Biochemist: A tryptophan sits among the leucine, valine and phenylalanine side chains of this site, on a type II RES/Xre antitoxin from Sphaerotilaceae.

The target sequence: MPVLPMTPPDQPPQAAAPTVPQVMERQSSYQAFADASRIERIDMVKQGVPARLLVTLADDMHVTRERLYGWLGLARATANRKLKADDRLSQDESERALGMARLVGQVEALVRESGQPEGFDAAQWTAGWLQRPNPALAGRTPGDFMDTADGRDLVASLVAQMQSGAYA

The starting minibinder, 82 residues long: SREELIELFREFYKLFEKELKEAAKENEEGKKLYELFQKVKNGEELSDEELEKLRKGTKTFGKLYLTKDPEYQKLGKKIFKQ

This is the structural model for those sequences.
Amino acid sequence: MPVLPMTPPDQPPQAAAPTVPQVMERQSSYQAFADASRIERIDMVKQGVPARLLVTLADDMHVTRERLYGWLGLARATANRKLKADDRLSQDESERALGMARLVGQVEALVRESGQPEGFDAAQWTAGWLQRPNPALAGRTPGDFMDTADGRDLVASLVAQMQSGAYA
Amino acid sequence: SREELIELFREFYKLFEKELKEAAKENEEGKKLYELFQKVKNGEELSDEELEKLRKGTKTFGKLYLTKDPEYQKLGKKIFKQ
Repeated sequence: MPVLPMTPPDQPPQAAAPTVPQVMERQSSYQAFADASRIERIDMVKQGVPARLLVTLADDMHVTRERLYGWLGLARATANRKLKADDRLSQDESERALGMARLVGQVEALVRESGQPEGFDAAQWTAGWLQRPNPALAGRTPGDFMDTADGRDLVASLVAQMQSGAYA
Repeated sequence: SREELIELFREFYKLFEKELKEAAKENEEGKKLYELFQKVKNGEELSDEELEKLRKGTKTFGKLYLTKDPEYQKLGKKIFKQ
């Protein structure tokens, strides 16, 4: 037993970045997608995200897969075919799916930083928030922006402002 | 003091009742928070556990719904300054 892990995790999982299958099996681990390093995210996208992440996301968010596809600008027939084949998403599709998973993970992190019980349903809250008109978006919904990389960055920045703009 | 903190929560309710009601319609945690605020409004006693849930829930609520509201910023400094 000569080698110990070089670093203990700052969260329950850490040592190696959580794989997409590991995150997909644990609803409470969406924060792992938000905490993943830039290199880890690049690697996940290049490997291709399993299409079934879309099912997990839709189920956890309490929305239809069609609603999720609409937000992310995913072609319904293509996504459903890859789901049936238990296939991996393309690089572009993977960036879209991971973008949503990371957004839910940001909300999870925010809630945990506030001391809220682990029972808060961040995915469901995020789905509701994505559907509400937002003054920072001139009355458009955040969901309207999730189909482009710049839009996903914009929406993520709104959540980051919630985290950092809290009192004190 | 505990009495001062309860008054601050009562003030919070007066300012943000509409937002608290809307959150209560959206999810279970918003509903639980709203119920705790109803106890505050009605002058009912809260257990130590309920008061802690109220403090934590109000902080989360403020971050999710009120981060840029100047009245929240001012009041939150008083509530969360321990």

How do they meet?

Structural biologist: Every structure and binding effect we discuss is computed, not measured. Residues numbered above 100 are the target's, and the rest are the binder's. The tryptophan is W125. On the binder's third helix, L64 rests against it, L110 and F120, while Y65 hydrogen-bonds to it. Each mutant is built on the best design so far, the reference.

Biochemist: Where does K63Q with Y65E land relative to the starting design?

Structural biologist: Below it, by prediction. K63 originally lies against L110 and A166 and hydrogen-bonds to S114, while Y65 leans on W125. The mutant cannot be placed reliably on the target, so its contacts are unknown. Trading an aromatic ring for a charge beside tryptophan could be costly, but either swap may be responsible.

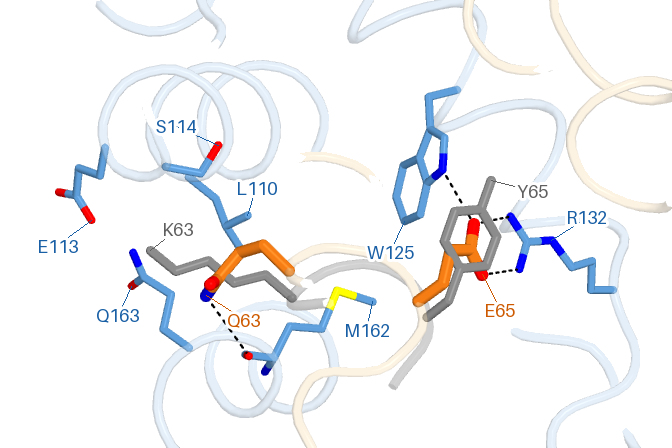
K63Q and Y65E near target L110, S114 and W125, with old side chains gray, new ones orange and target residues blue. Dashes in these pictures mark polar contacts in a single prediction; only those that persist from model to model count as bonds in the text.

Biochemist: Tell me if N27Q with K68H compromises binding.

Structural biologist: It doesn't; predicted binding is far stronger, and this becomes the reference. Loop residue N27 only grazes F120 and W125. Glutamine, one carbon longer, settles against F120 and D121 and hydrogen-bonds to the D121 backbone. K68 skims Q161, and H68 finds no lasting partner. The added reach at 27 is a plausible explanation, though the swaps are not separated.

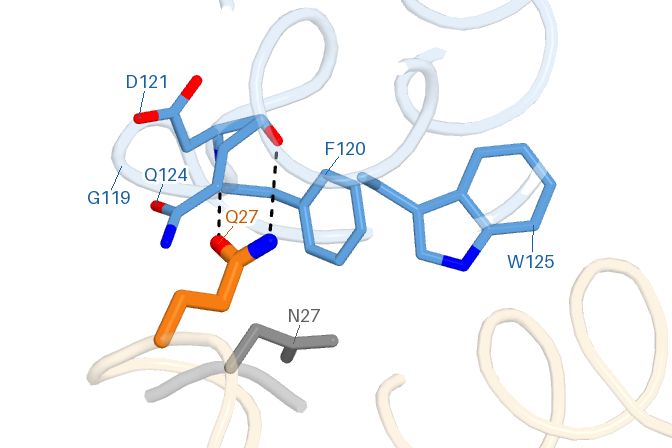
N27Q beside target F120, D121 and W125.

Biochemist: Is binding lower or higher after E29F?

Structural biologist: Higher in the prediction, so it is carried forward. On the second helix, E29 hydrogen-bonds to Q116 and touches G119 and F120. Phenylalanine gives up that bond, but lies against P117 and F120, and its backbone bonds to that of G119. Nearby, K32 gains a salt bridge to E118. Proline and phenylalanine rings probably make better company for an aromatic side chain than for a carboxylate.

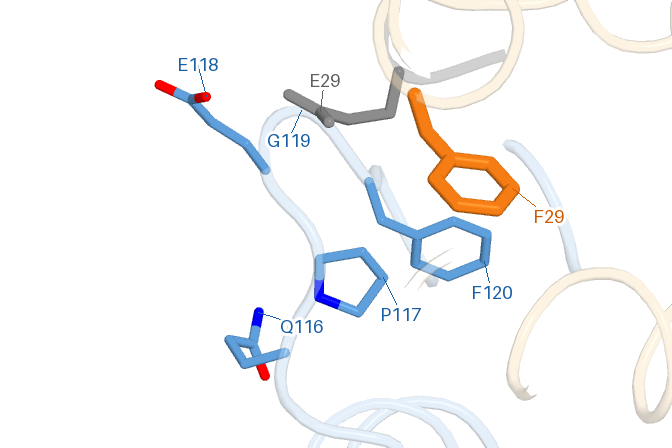
E29F along the target stretch from Q116 to F120.

Biochemist: Where does E26R land relative to the reference?

Structural biologist: Its predicted binding falls below. In this reference, E26 on the first helix only brushes Q124, W125 and R132. Arginine makes a backbone hydrogen bond to Q124, but elsewhere K53 loses its salt bridge to E118 and K59 leaves S114. A positive charge near R132 may be unwelcome.

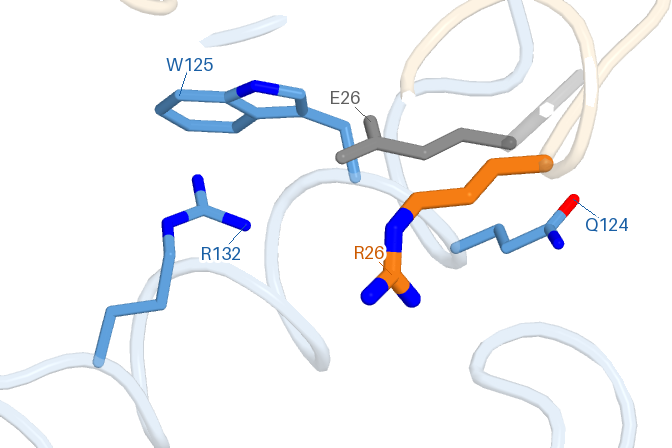
E26R near target Q124, W125 and R132.

Biochemist: Do E28P and Q73H together compromise binding?

Structural biologist: No, modelled binding is about the same, and the reference stays. E28 rests on G119, which proline scarcely reaches. On the fourth helix, histidine contacts Y167 just as glutamine does. Both positions seem tolerant, unless opposing effects cancel.

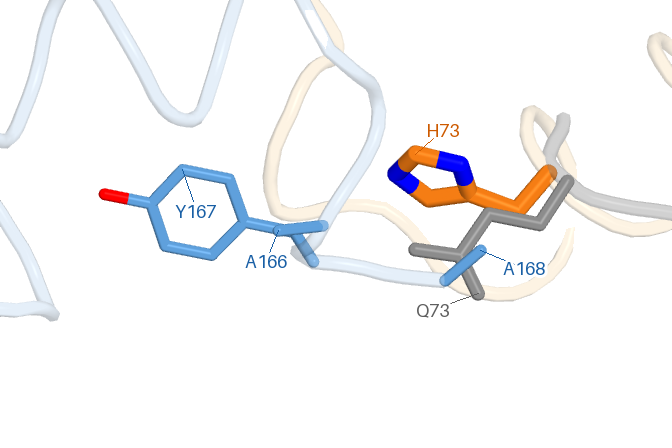
Q73H beside target Y167.

Biochemist: Is binding lower or higher after L64S with F80M?

Structural biologist: Far lower, as computed. Leucine spans L110, F120 and W125, whereas serine keeps only W125. Position 80 touches Y167 with either side chain. I suspect the small polar serine leaves a hydrophobic patch poorly covered, although the pair doesn't isolate that.

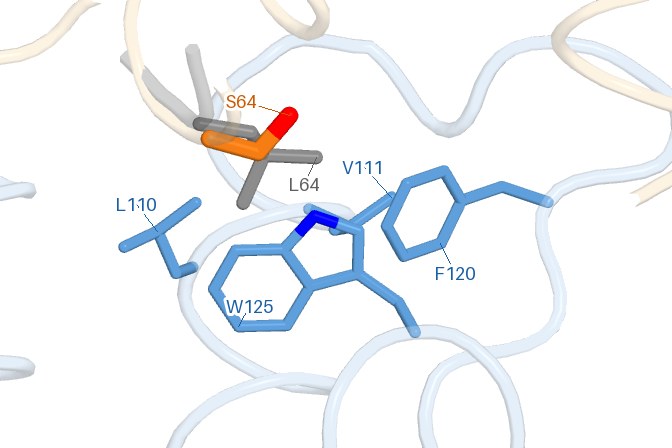
L64S among target L110, V111, F120 and W125.

Biochemist: Where does the T60D and Y65I mutant land?

Structural biologist: Far below the reference in the prediction. T60, on the third helix, sits against V111 and P117. Aspartate keeps V111 and bonds to S114, but loses P117. Isoleucine cannot make tyrosine's hydrogen bond and hardly meets W125. A charge on a nonpolar surface and the missing bond could each contribute.

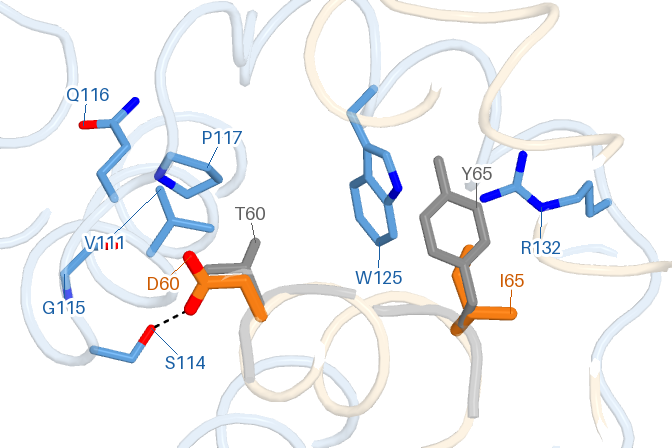
T60D and Y65I near target V111, S114, P117 and W125.

Biochemist: Tell me if Y72L compromises binding.

Structural biologist: Yes, it is predicted to. From the fourth helix, Y72 leans on Y167, while leucine has no consistent contact. The K53 bridge to E118 also goes. Leucine probably lacks the reach and flat face to meet that tyrosine.

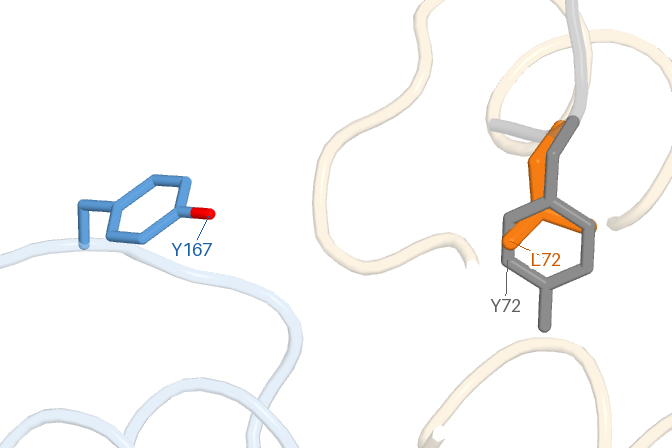
Y72L beside target Y167.

Biochemist: Is binding lower or higher after T67N with G76K?

Structural biologist: Higher, by prediction, and both swaps enter the reference. In the loop after the third helix, T67 skims M162 and A166, whereas asparagine nestles against M162. Position 76 goes from grazing Y167 to grazing G165, and Q27 slips off F120. Closer fit at M162 may help, and so may replacing glycine within the fourth helix, since lysine is the better helix former.

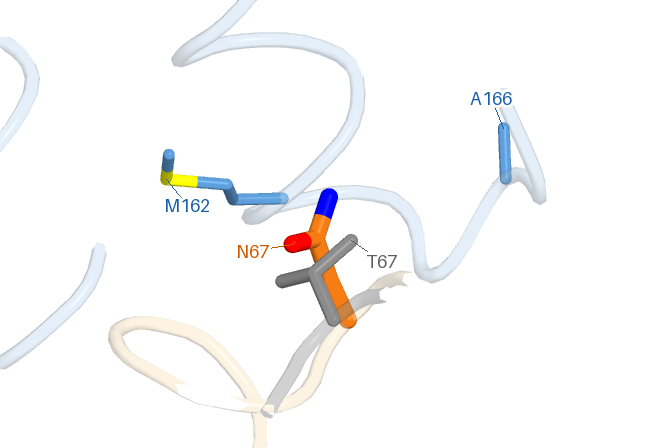
T67N near target M162 and A166.

Biochemist: Where does K63I land?

Structural biologist: Below the new reference, as modelled. Here K63 lies along L110 and hydrogen-bonds to the Q163 backbone. Isoleucine touches L110 and M162 but cannot make that bond. Y65 also loses its bond to W125, and N67 leaves M162. Lysine seems to suit this spot by offering both a greasy stem and a polar tip.

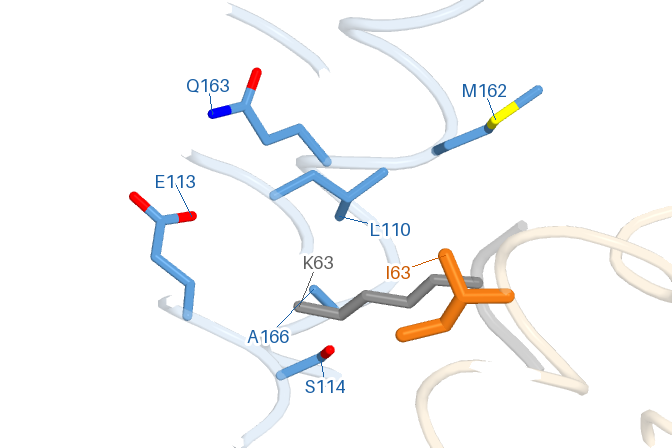
K63I near target L110, M162 and Q163.

Biochemist: Does F80M alone compromise binding?

Structural biologist: Yes, predicted binding is weaker. Neither side chain holds a steady target contact in this setting, so direct contacts don't explain it. The distant salt bridges from E26 to R132 and from K53 to E118 disappear, which might reflect a shift in how the binder sits.

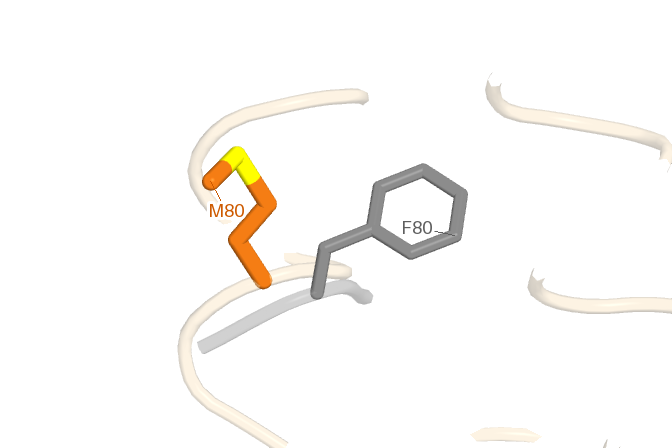
F80M, with no target residue close enough to be drawn.

Biochemist: On the present reference, is binding lower or higher after E26R?

Structural biologist: Lower again in the prediction. E26 now has a salt bridge to R132 and a backbone hydrogen bond to Q124. Arginine keeps the backbone bond but puts two positive charges close together. Repulsion would fit both outcomes for this swap.

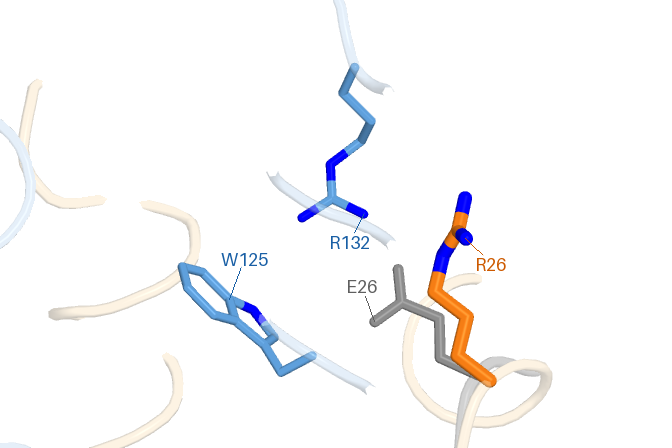
E26R near target W125 and R132.

Biochemist: Where does E26N with K63L land?

Structural biologist: It is predicted to fall below the reference. Neutral asparagine keeps the bond to Q124 but has no salt bridge to R132. Leucine, like isoleucine, meets L110 and M162 without bonding to Q163. Each swap removes a polar interaction, and I can't divide the cost between them.

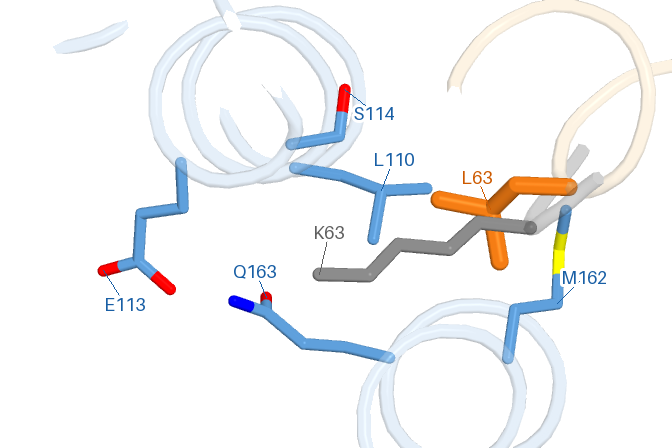
K63L near target L110, M162 and Q163.

Biochemist: Tell me if G57H compromises binding.

Structural biologist: Yes, according to the prediction. G57, on the third helix, sits just within reach of P117, and histidine presses against it. Yet K32 and K53 lose contacts with E118, and K59 leaves S114. The added bulk may nudge that target loop away from its other partners.

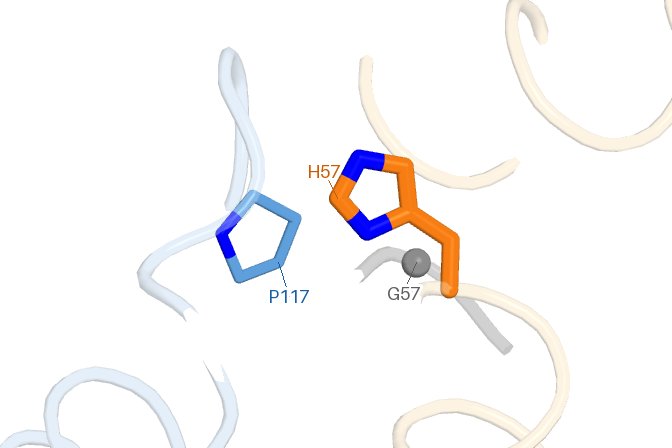
G57H beside target P117.

Biochemist: Is binding lower or higher after Q27H with D69F?

Structural biologist: Far lower, as computed. Q27 rests on D121 and bonds to its backbone, while histidine merely brushes Q124 and W125. E26 also loses its bond to Q124, and N67 leaves M162. Loop position 69 has no lasting target contact either way. Losing glutamine's hold is the visible suspect, though phenylalanine could disturb its own loop.

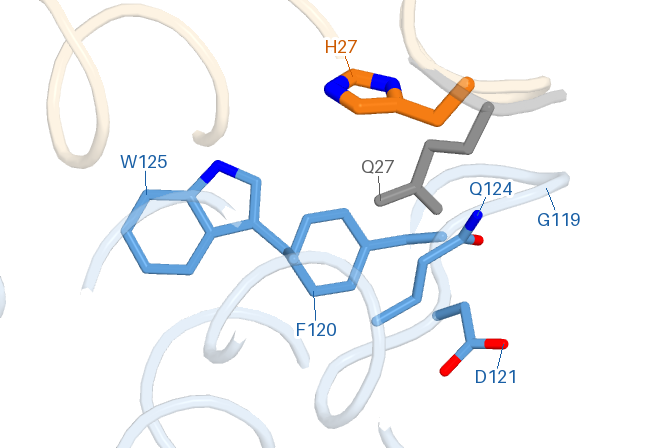
Q27H near target D121, Q124 and W125.

Biochemist: Which design comes out best overall?

Structural biologist: The one carrying N27Q, E29F, T67N, K68H and G76K. It is predicted to bind far better than the start, with a confidently modelled interface.

Its sequence: SREELIELFREFYKLFEKELKEAAKEQEFGKKLYELFQKVKNGEELSDEELEKLRKGTKTFGKLYLNHDPEYQKLKKKIFKQ

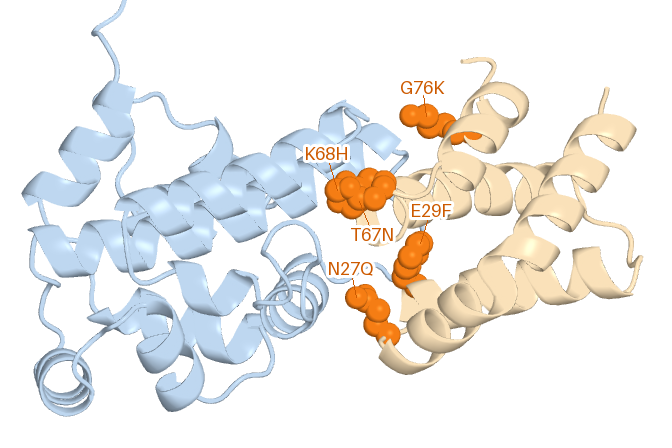
The final complex, with the target pale blue, the binder pale orange and side chains that differ from the start as orange spheres.

Biochemist: So what does this target want from a binder?

Structural biologist: The predictions favor a hydrophobic center: leucine at 64 across L110, F120 and W125, threonine at 60 against V111 and P117, and tyrosine at 65 bonding to W125. Along the target's loop, they favor an aromatic ring at 29, glutamine at 27 reaching the D121 backbone, and lysines at 32 and 53 facing E118. Around the rim, they favor glutamate at 26 opposite R132, lysine at 63 reaching Q163, asparagine at 67 on M162, and keeping tyrosine at 72. Support for 27, 60, 64, 65 and 67 comes from paired swaps, and for 32 and 53 from contacts alone.

They argue against a positive charge facing R132, a purely hydrophobic side chain at 63, bulk at 57, methionine replacing F80 and, more tentatively, small polar or charged side chains in the hydrophobic center.